# Nanobody substitutions against a molybdopterin synthase sulfur carrier subunit

The target was the molybdopterin synthase sulfur carrier subunit from Ruficoccus amylovorans.

Target sequence: MKQIKILYFGQLRQARGLAEETVNTPAETLAELFTLQSASHGLTLASRHLKMARNDEFCPPAEALCDGDTVAFLPPVCGG

Starting nanobody, numbered sequentially: QVKLEESGGGLVQAGGSLRLSCAASGSTSGLDYMGWFRQAPGKEREFVADIDLAEDETYYADSVKGRFTIYRDNYKNTVYLQMNSLKPEDTAVYYCNAQDDFSVKMYWGQGTQVTVSS

The two are predicted to dock like this:
């Protein structure tokens, strides 16, 4: 279990109801963490459309998590 | 780099109205969203409303739909929250939030107290 601070950007704030939270998670990658959070909270955006950042730097979704990391999930900013 | 200053809070009776303001200063041209969160004693800081600055689209928590309206004044880099039909359960500290996706930064104001008496 790792302690991770999660920042929700854009529409994920409305979907989660929070801008940030701290979780204890078994997830090994940023993508896996988002999958678990989506399952727990009904977040409907597919992870392939998200930008992800670890400790304020954009990274691939497959990047490994370390205990104490801050992770950001940033959906695409686009209108229809 | 971005400073947010809230104003407009206060004490109001149930059924009353207040308008909150959030003025953004500094490097504001990169902001993608601005909005409002609130925190009551013993609760998490929860989403209230926000506005997508590129599309001018607004979003509301279910608990405030139909009662609160968020809008902006591009001339002043200011976002407003018009709160009507206030209820005691709306009592909280209201925080302005702004996000810059490119820099992966989010900014918070210091908060403004809204108290709704029954």
């Amino acid at each position: 279990m790792k302690q991770i601070k999660i920042l929700y950007f854009g529409q994920l704030r409305q979907a989660r109801g929070l801008a940030e939270e701290t979780v204890n998670t078994p997830a090994e990658t940023l993508a896996e963490l988002f999958t678990l959070q989506s399952a727990s909270h009904g977040l409907t955006l597919a992870s392939r459309h998200l930008k992800m950042a670890r400790n304020d730097e954009f990274c691939p979704p497959a990047e490994a998590l370390c205990d104490g990391d801050t992770v950001a999930f940033l959906p695409p900013v686009c209108g229809g | 780099q971005v400073k947010l200053e809230e104003s407009g809070g206060g004490l109001v009776q149930a059924g009353g109205s207040l308008r909150l303001s959030c003025a953004a200063s500094g490097s504001t041209s990169g902001l993608d969203y601005m909005g409002w969160f609130r925190q009551a004693p013993g609760k998490e800081r929860e989403f209230v409303a926000d506005i997508d600055l590129a599309e001018d689209e607004t979003y509301y928590a279910d608990s405030v739909k139909g009662r609160f309206t968020i809008y902006r004044d591009n001339y002043k880099n200011t976002v407003y929250l018009q709160m009507n039909s206030l209820k005691p359960e709306d009592t909280a500290v209201y925080y302005c939030n702004a996000q810059d996706d490119f820099s992966v930064k989010m900014y918070w104001g210091q908060g403004t107290q809204v108290t709704v008496s029954s």

Every structure and effect described here was predicted by computation, and none was measured.

## The CDR3 loop

K105L was predicted to be severely damaging relative to the starting design. The binder's K105 had only grazed the target's F9 and D56, yet the mutant could not be placed reliably on the target. Such marginal contacts did not explain so large an effect.

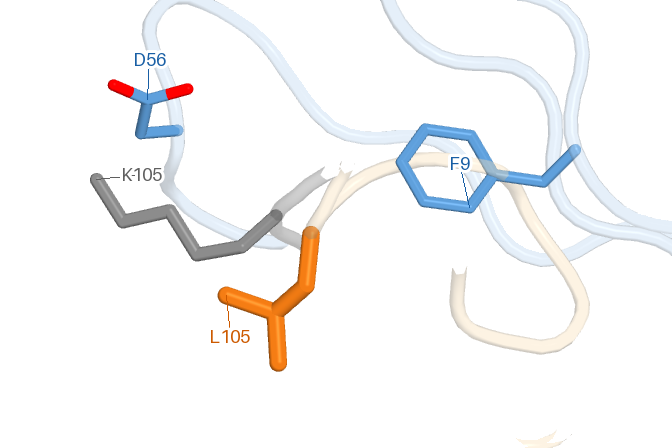
K105L overlaid on the earlier pose near target F9 and D56, with the old side chain gray, the new one orange and target residues blue. Dashes in these pictures mark polar contacts in a single prediction; some don't hold up in repeat predictions, and the text doesn't count them.

F102W+V104W was predicted to destabilize the complex greatly, and no credible binding mode emerged. The binder's V104 had rested against target F9, A53 and F58, while F102 just brushed F58. Tryptophan may have been too large for the valine's site, although the two substitutions were not separated.

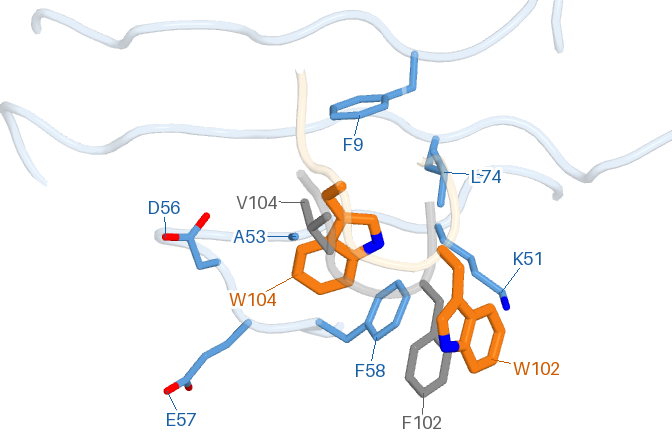
F102W+V104W with target F9, A53, F58 and L74.

For N97S+V104N, the predicted effect was strongly negative, and the binding mode was again uncertain. The binder's N97 had hydrogen-bonded to target R13, which a shorter serine might not reach. Asparagine at 104 would also put a polar amide against the hydrophobic F9, A53 and F58. Either could have been responsible.

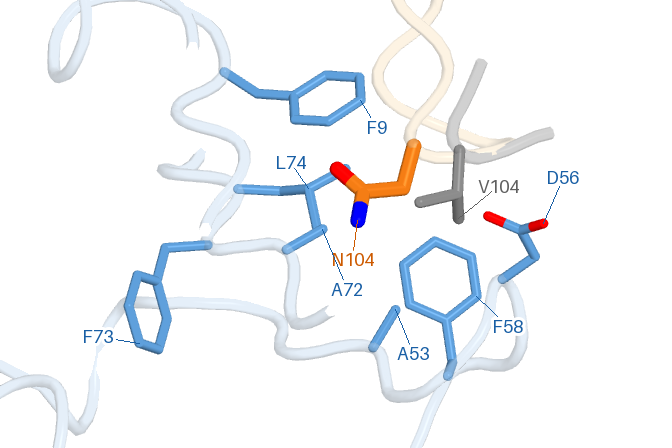
V104N overlaid on the earlier pose near target F9, A53 and F58.

D101E+M106H was predicted to be neutral. The binder's E101 kept the aspartate's contact with target L74 and added a salt bridge to K51. H106 gave up the methionine's contact with target L7, but packed against R13 and hydrogen-bonded to the Y8 backbone. Meanwhile, the binder's Q99 lost its own bond to Y8 and formed one to R13. Gains and losses apparently balanced, and the starting sequence remained the working design.

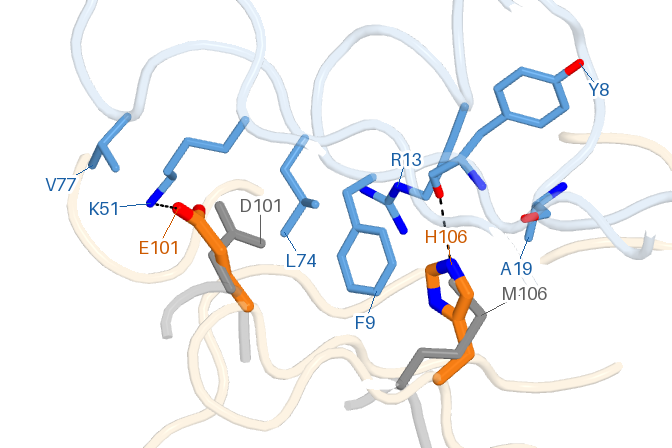
D101E+M106H with target Y8, F9, R13, K51 and L74.

## The edge of CDR2 and the hydrophobic patch

E55K+E57S was predicted to be beneficial and became the working design. The binder's E55 had barely reached target C78, and neither new residue made a persistent contact, so direct interactions did not explain the gain. Removing negative charge may have suited this acidic target.

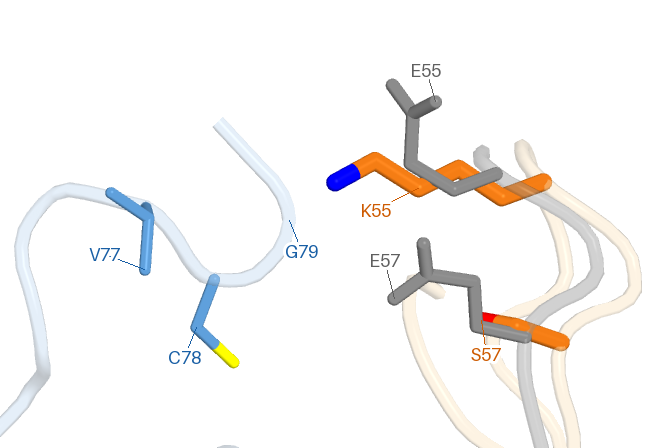
E55K+E57S near target V77, C78 and G79.

Q99M+D101F was predicted to weaken binding drastically, leaving no dependable model of the complex. The binder's Q99 had hydrogen-bonded to the backbone of target Y8 and G10, which methionine could not reproduce. A rigid phenylalanine might also have fitted poorly where D101 had met target L74.

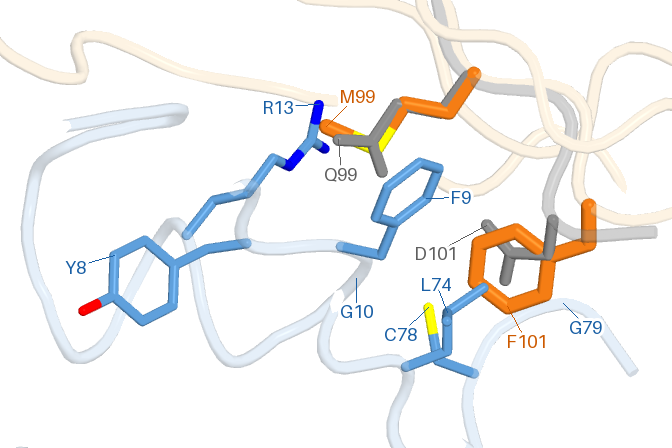
Q99M+D101F overlaid on the earlier pose near target Y8, G10, R13 and L74.

D101M was predicted to stabilize the complex and was carried forward. Where the binder's aspartate had packed only on target L74, methionine lay across F9, L74, P75 and V77. A flexible, nonpolar side chain probably suited this hydrophobic patch better than a carboxylate, which is costly to withdraw from water.

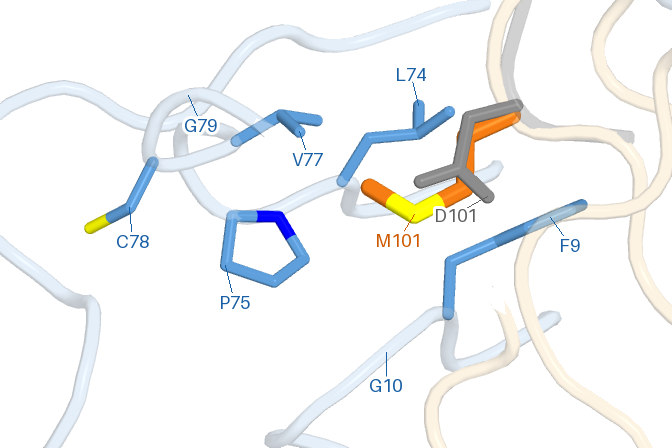
D101M with target F9, L74, P75 and V77.

F102R+K105L was predicted to be tolerated, without improving on the working design. The binder's R102 skimmed target F58 as phenylalanine had, and L105 retained a faint contact with F9 but not D56. K105L was therefore not harmful in every setting. The contacts did not reveal whether R102 or the previously adopted substitutions made the difference.

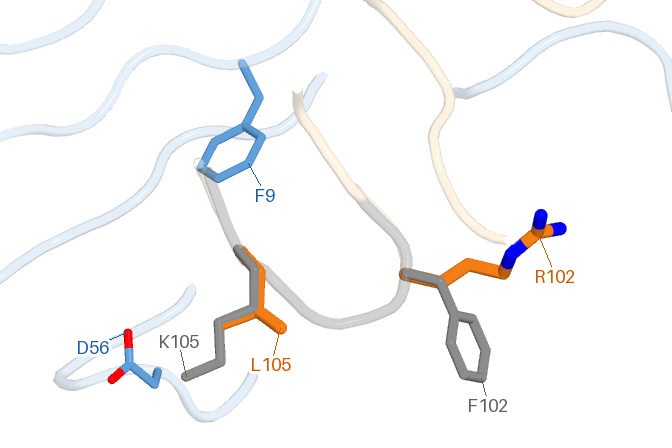
F102R+K105L near target F9 and D56.

## Around the target's G10, R13 and Q14

The predicted effect of D50L+K55S was strongly negative. The binder's D50 had formed a salt bridge with target R13 and a hydrogen bond with Q14, whereas leucine merely packed on G10 and R13. S55 lost the lysine's slight contacts with target C78 and G79. New hydrogen bonds from binder Y33 to target Q11 and from the binder's Y60 backbone to Q14 did not compensate. The lost polar contacts at 50 were the likelier cause, though this pair could not establish it.

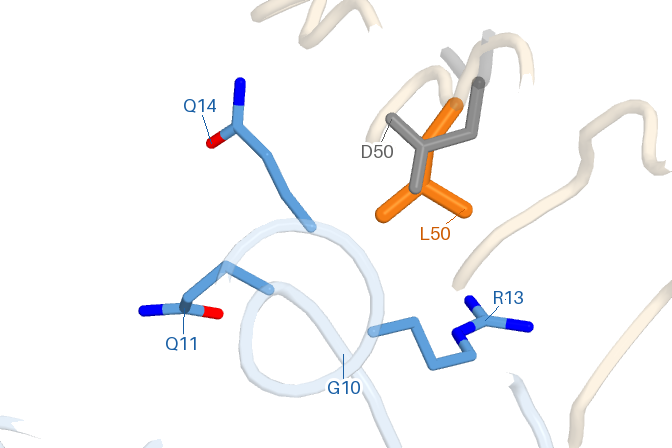
D50L with target G10, Q11, R13 and Q14.

Q99G was predicted to be deleterious. Glycine gave up the glutamine's hydrogen bonds to the target's Y8 and G10 backbone, along with its packing on F9 and R13. The binder's Y33 picked up a bond to G10, but this was apparently a poor replacement for a side chain that both filled the site and satisfied its polar groups.

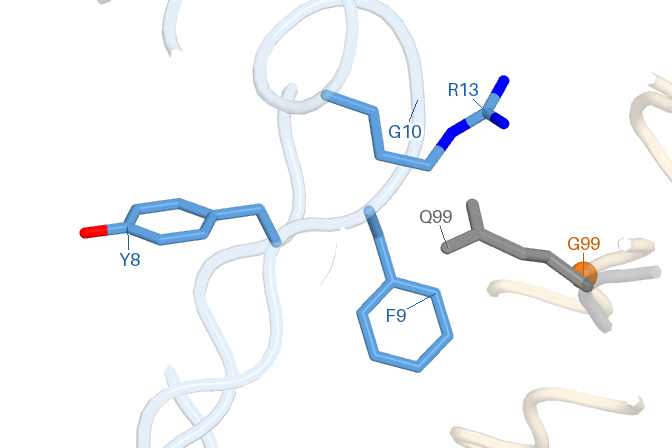
Q99G with target Y8, F9, G10 and R13.

Y33R+D100G was predicted to destabilize the complex severely. The binder's Y33 had packed on target G10 and R13. Arginine kept the G10 contact but brought a positive charge close to R13, which was probably repulsive. G100 lost only a slight contact with target F9, although glycine may have loosened the loop, since the neighboring M101 came away from F9 and L74.

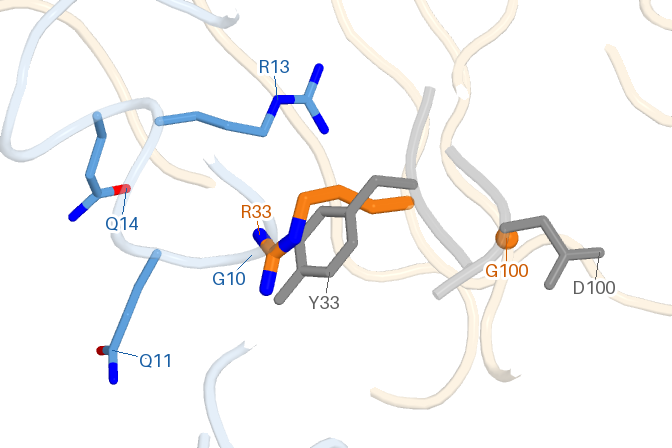
Y33R+D100G near target G10, Q11, R13 and Q14.

D50K+K105L was predicted to be highly damaging, and the mutant had no trustworthy placement on the target. Lysine at binder position 50 would replace the salt bridge to target R13 with a like charge. That offered a plausible explanation, but K105L, with its mixed history, could also have contributed.

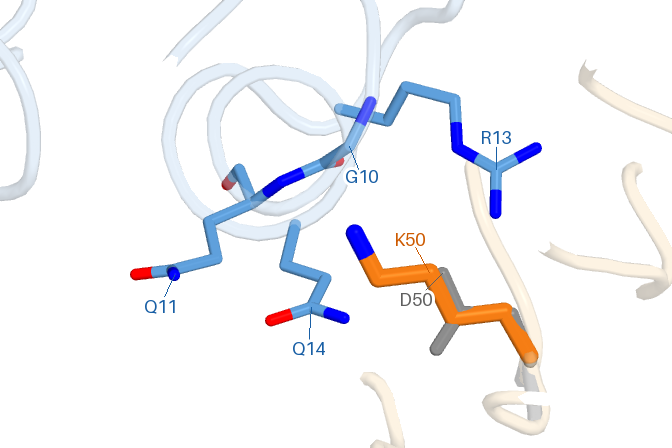
D50K overlaid on the earlier pose near target R13 and Q14.

A54G+Q99N was predicted to weaken binding. Binder position 54 made no lasting contact before or after. N99 still packed on target F9 and R13 but lost the hydrogen bonds to the Y8 and G10 backbone. This suggested that packing at 99 was insufficient without those bonds, although an effect of glycine on CDR2 could not be excluded.

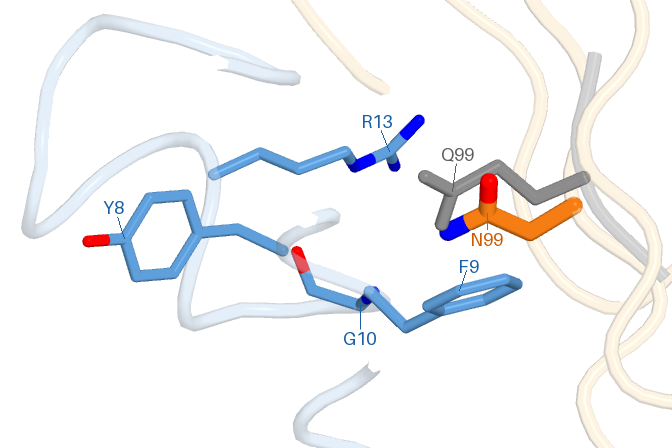
Q99N with target Y8, F9, G10 and R13.

For Y59I+F102L, the predicted effect was negative. The binder's I59 still packed on target Q14, and L102 still grazed F58. The binder even gained hydrogen bonds from the Y60 backbone to target Q14 and from Q99 to R13, so the contacts gave no clear reason for the decline.

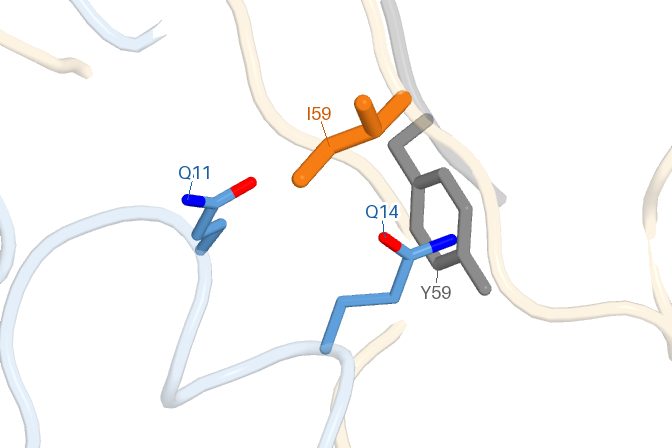
Y59I with target Q11 and Q14.

Y59L was predicted to be strongly deleterious, even though the binder's leucine touched target Q11 as well as Q14. Taken with the isoleucine mutant, this suggested that the flat tyrosine ring supported Q14, or the binder's own structure, in a way that branched aliphatic side chains could not.

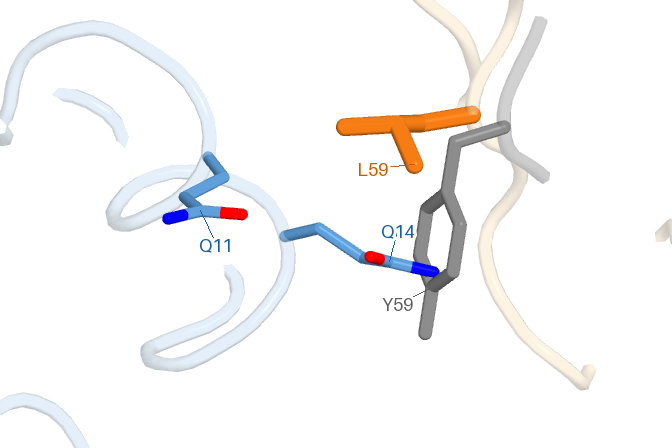
Y59L with target Q11 and Q14.

Y33T+D100S was predicted to destabilize the complex. The binder's T33 lost the tyrosine's packing on target G10 and scarcely reached R13, while S100 brushed F9 just as aspartate had. The smaller side chain at 33 was the more likely cause, since the direct contacts changed there.

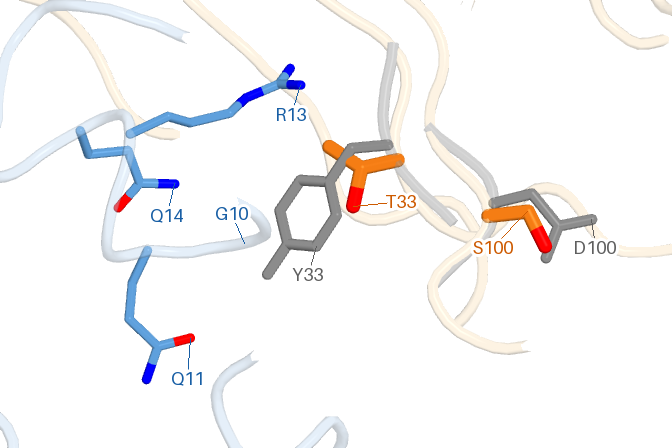
Y33T+D100S near target G10, Q11, R13 and Q14.

Y33E was predicted to be damaging. The binder's glutamate formed a salt bridge with target R13, but the tyrosine's packing on G10 and R13 disappeared. With arginine, threonine and glutamate all appearing in poorer mutants, the aromatic ring seemed more valuable here than a complementary charge.

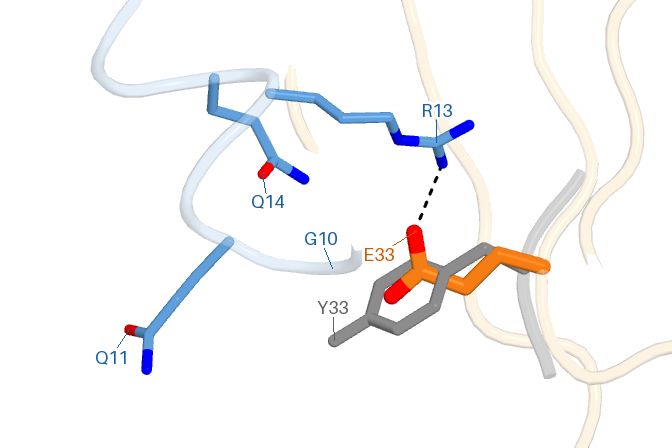
Y33E with target G10, Q11, R13 and Q14.

D50L alone was predicted to weaken binding greatly. The binder's leucine again packed on target G10 and R13 in place of the salt bridge to R13 and the hydrogen bond to Q14. New bonds from binder Q99 to R13 and from the Y60 backbone to Q14 did not offset the loss. D50L was thus sufficient for a large decline without K55S, probably because R13 needed a countercharge at this position.

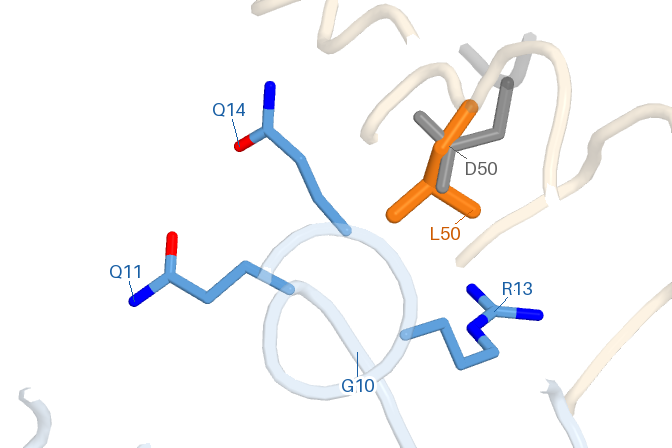
D50L alone with target G10, Q11, R13 and Q14.

Q99D+M106Q was predicted to be advantageous and became the working design. The binder's D99 kept the packing on target F9 and the hydrogen bond to the G10 backbone, gave up the bond to Y8, and formed a salt bridge with R13. Q106 retained the methionine's contact with F9 and hydrogen-bonded to the backbone of target Y8 and A19. D50 stopped packing on R13 but kept its salt bridge. The substitutions appeared complementary, with Q106 taking over the Y8 bond, but neither was tested alone.

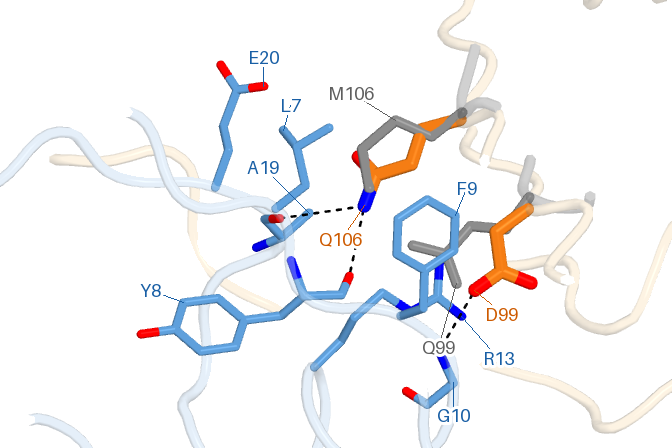
Q99D+M106Q with target Y8, F9, G10, R13 and A19.

## The complete interface

The best design combined E55K+E57S+Q99D+D101M+M106Q. It was predicted to be far more favorable than the starting nanobody, and its interface was modelled with confidence.

Final sequence: QVKLEESGGGLVQAGGSLRLSCAASGSTSGLDYMGWFRQAPGKEREFVADIDLAKDSTYYADSVKGRFTIYRDNYKNTVYLQMNSLKPEDTAVYYCNADDMFSVKQYWGQGTQVTVSS

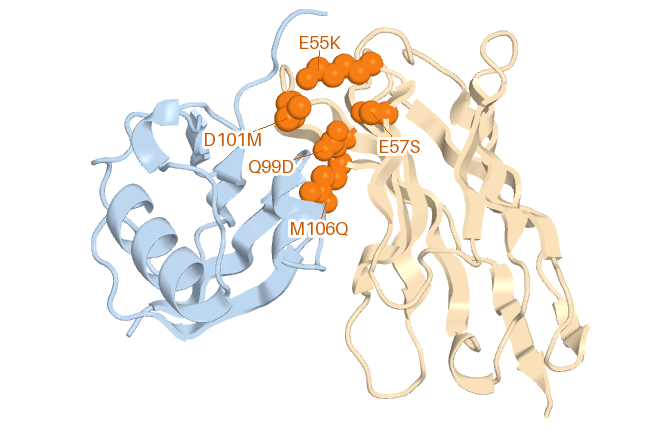
The whole final complex, with the target pale blue, the binder pale orange and the side chains that differ from the start as orange spheres.

The predictions favored polar partners around the target's R13: aspartate at binder position 50, which also bonded to Q14, asparagine at 97, and aspartate at 99 when paired with glutamine at 106. The last two together also bonded to the backbone of target Y8, G10 and A19.

The target's hydrophobic surface favored a flexible methionine at binder position 101, against F9, L74, P75 and V77, and a compact valine at 104, although 104 was only ever changed in pairs. Tyrosine was preferred at binder positions 33 and 59, beside target G10 and Q14 respectively. The binder's framework residues F37, E44, F47 and W108 covered target R13, Q14 and G17 to A19, but were never varied. At the edge, K55 and S57 together were favored over glutamates.

The predictions argued against a nonpolar or positive residue at binder position 50, against replacing either tyrosine, and against side chains at 99 that failed to bond to the target's backbone. Bulky or polar residues at 104 were also suspect, and leucine at 105 was risky. A new salt bridge or extra packing was generally not enough when it displaced an interaction that already suited the site.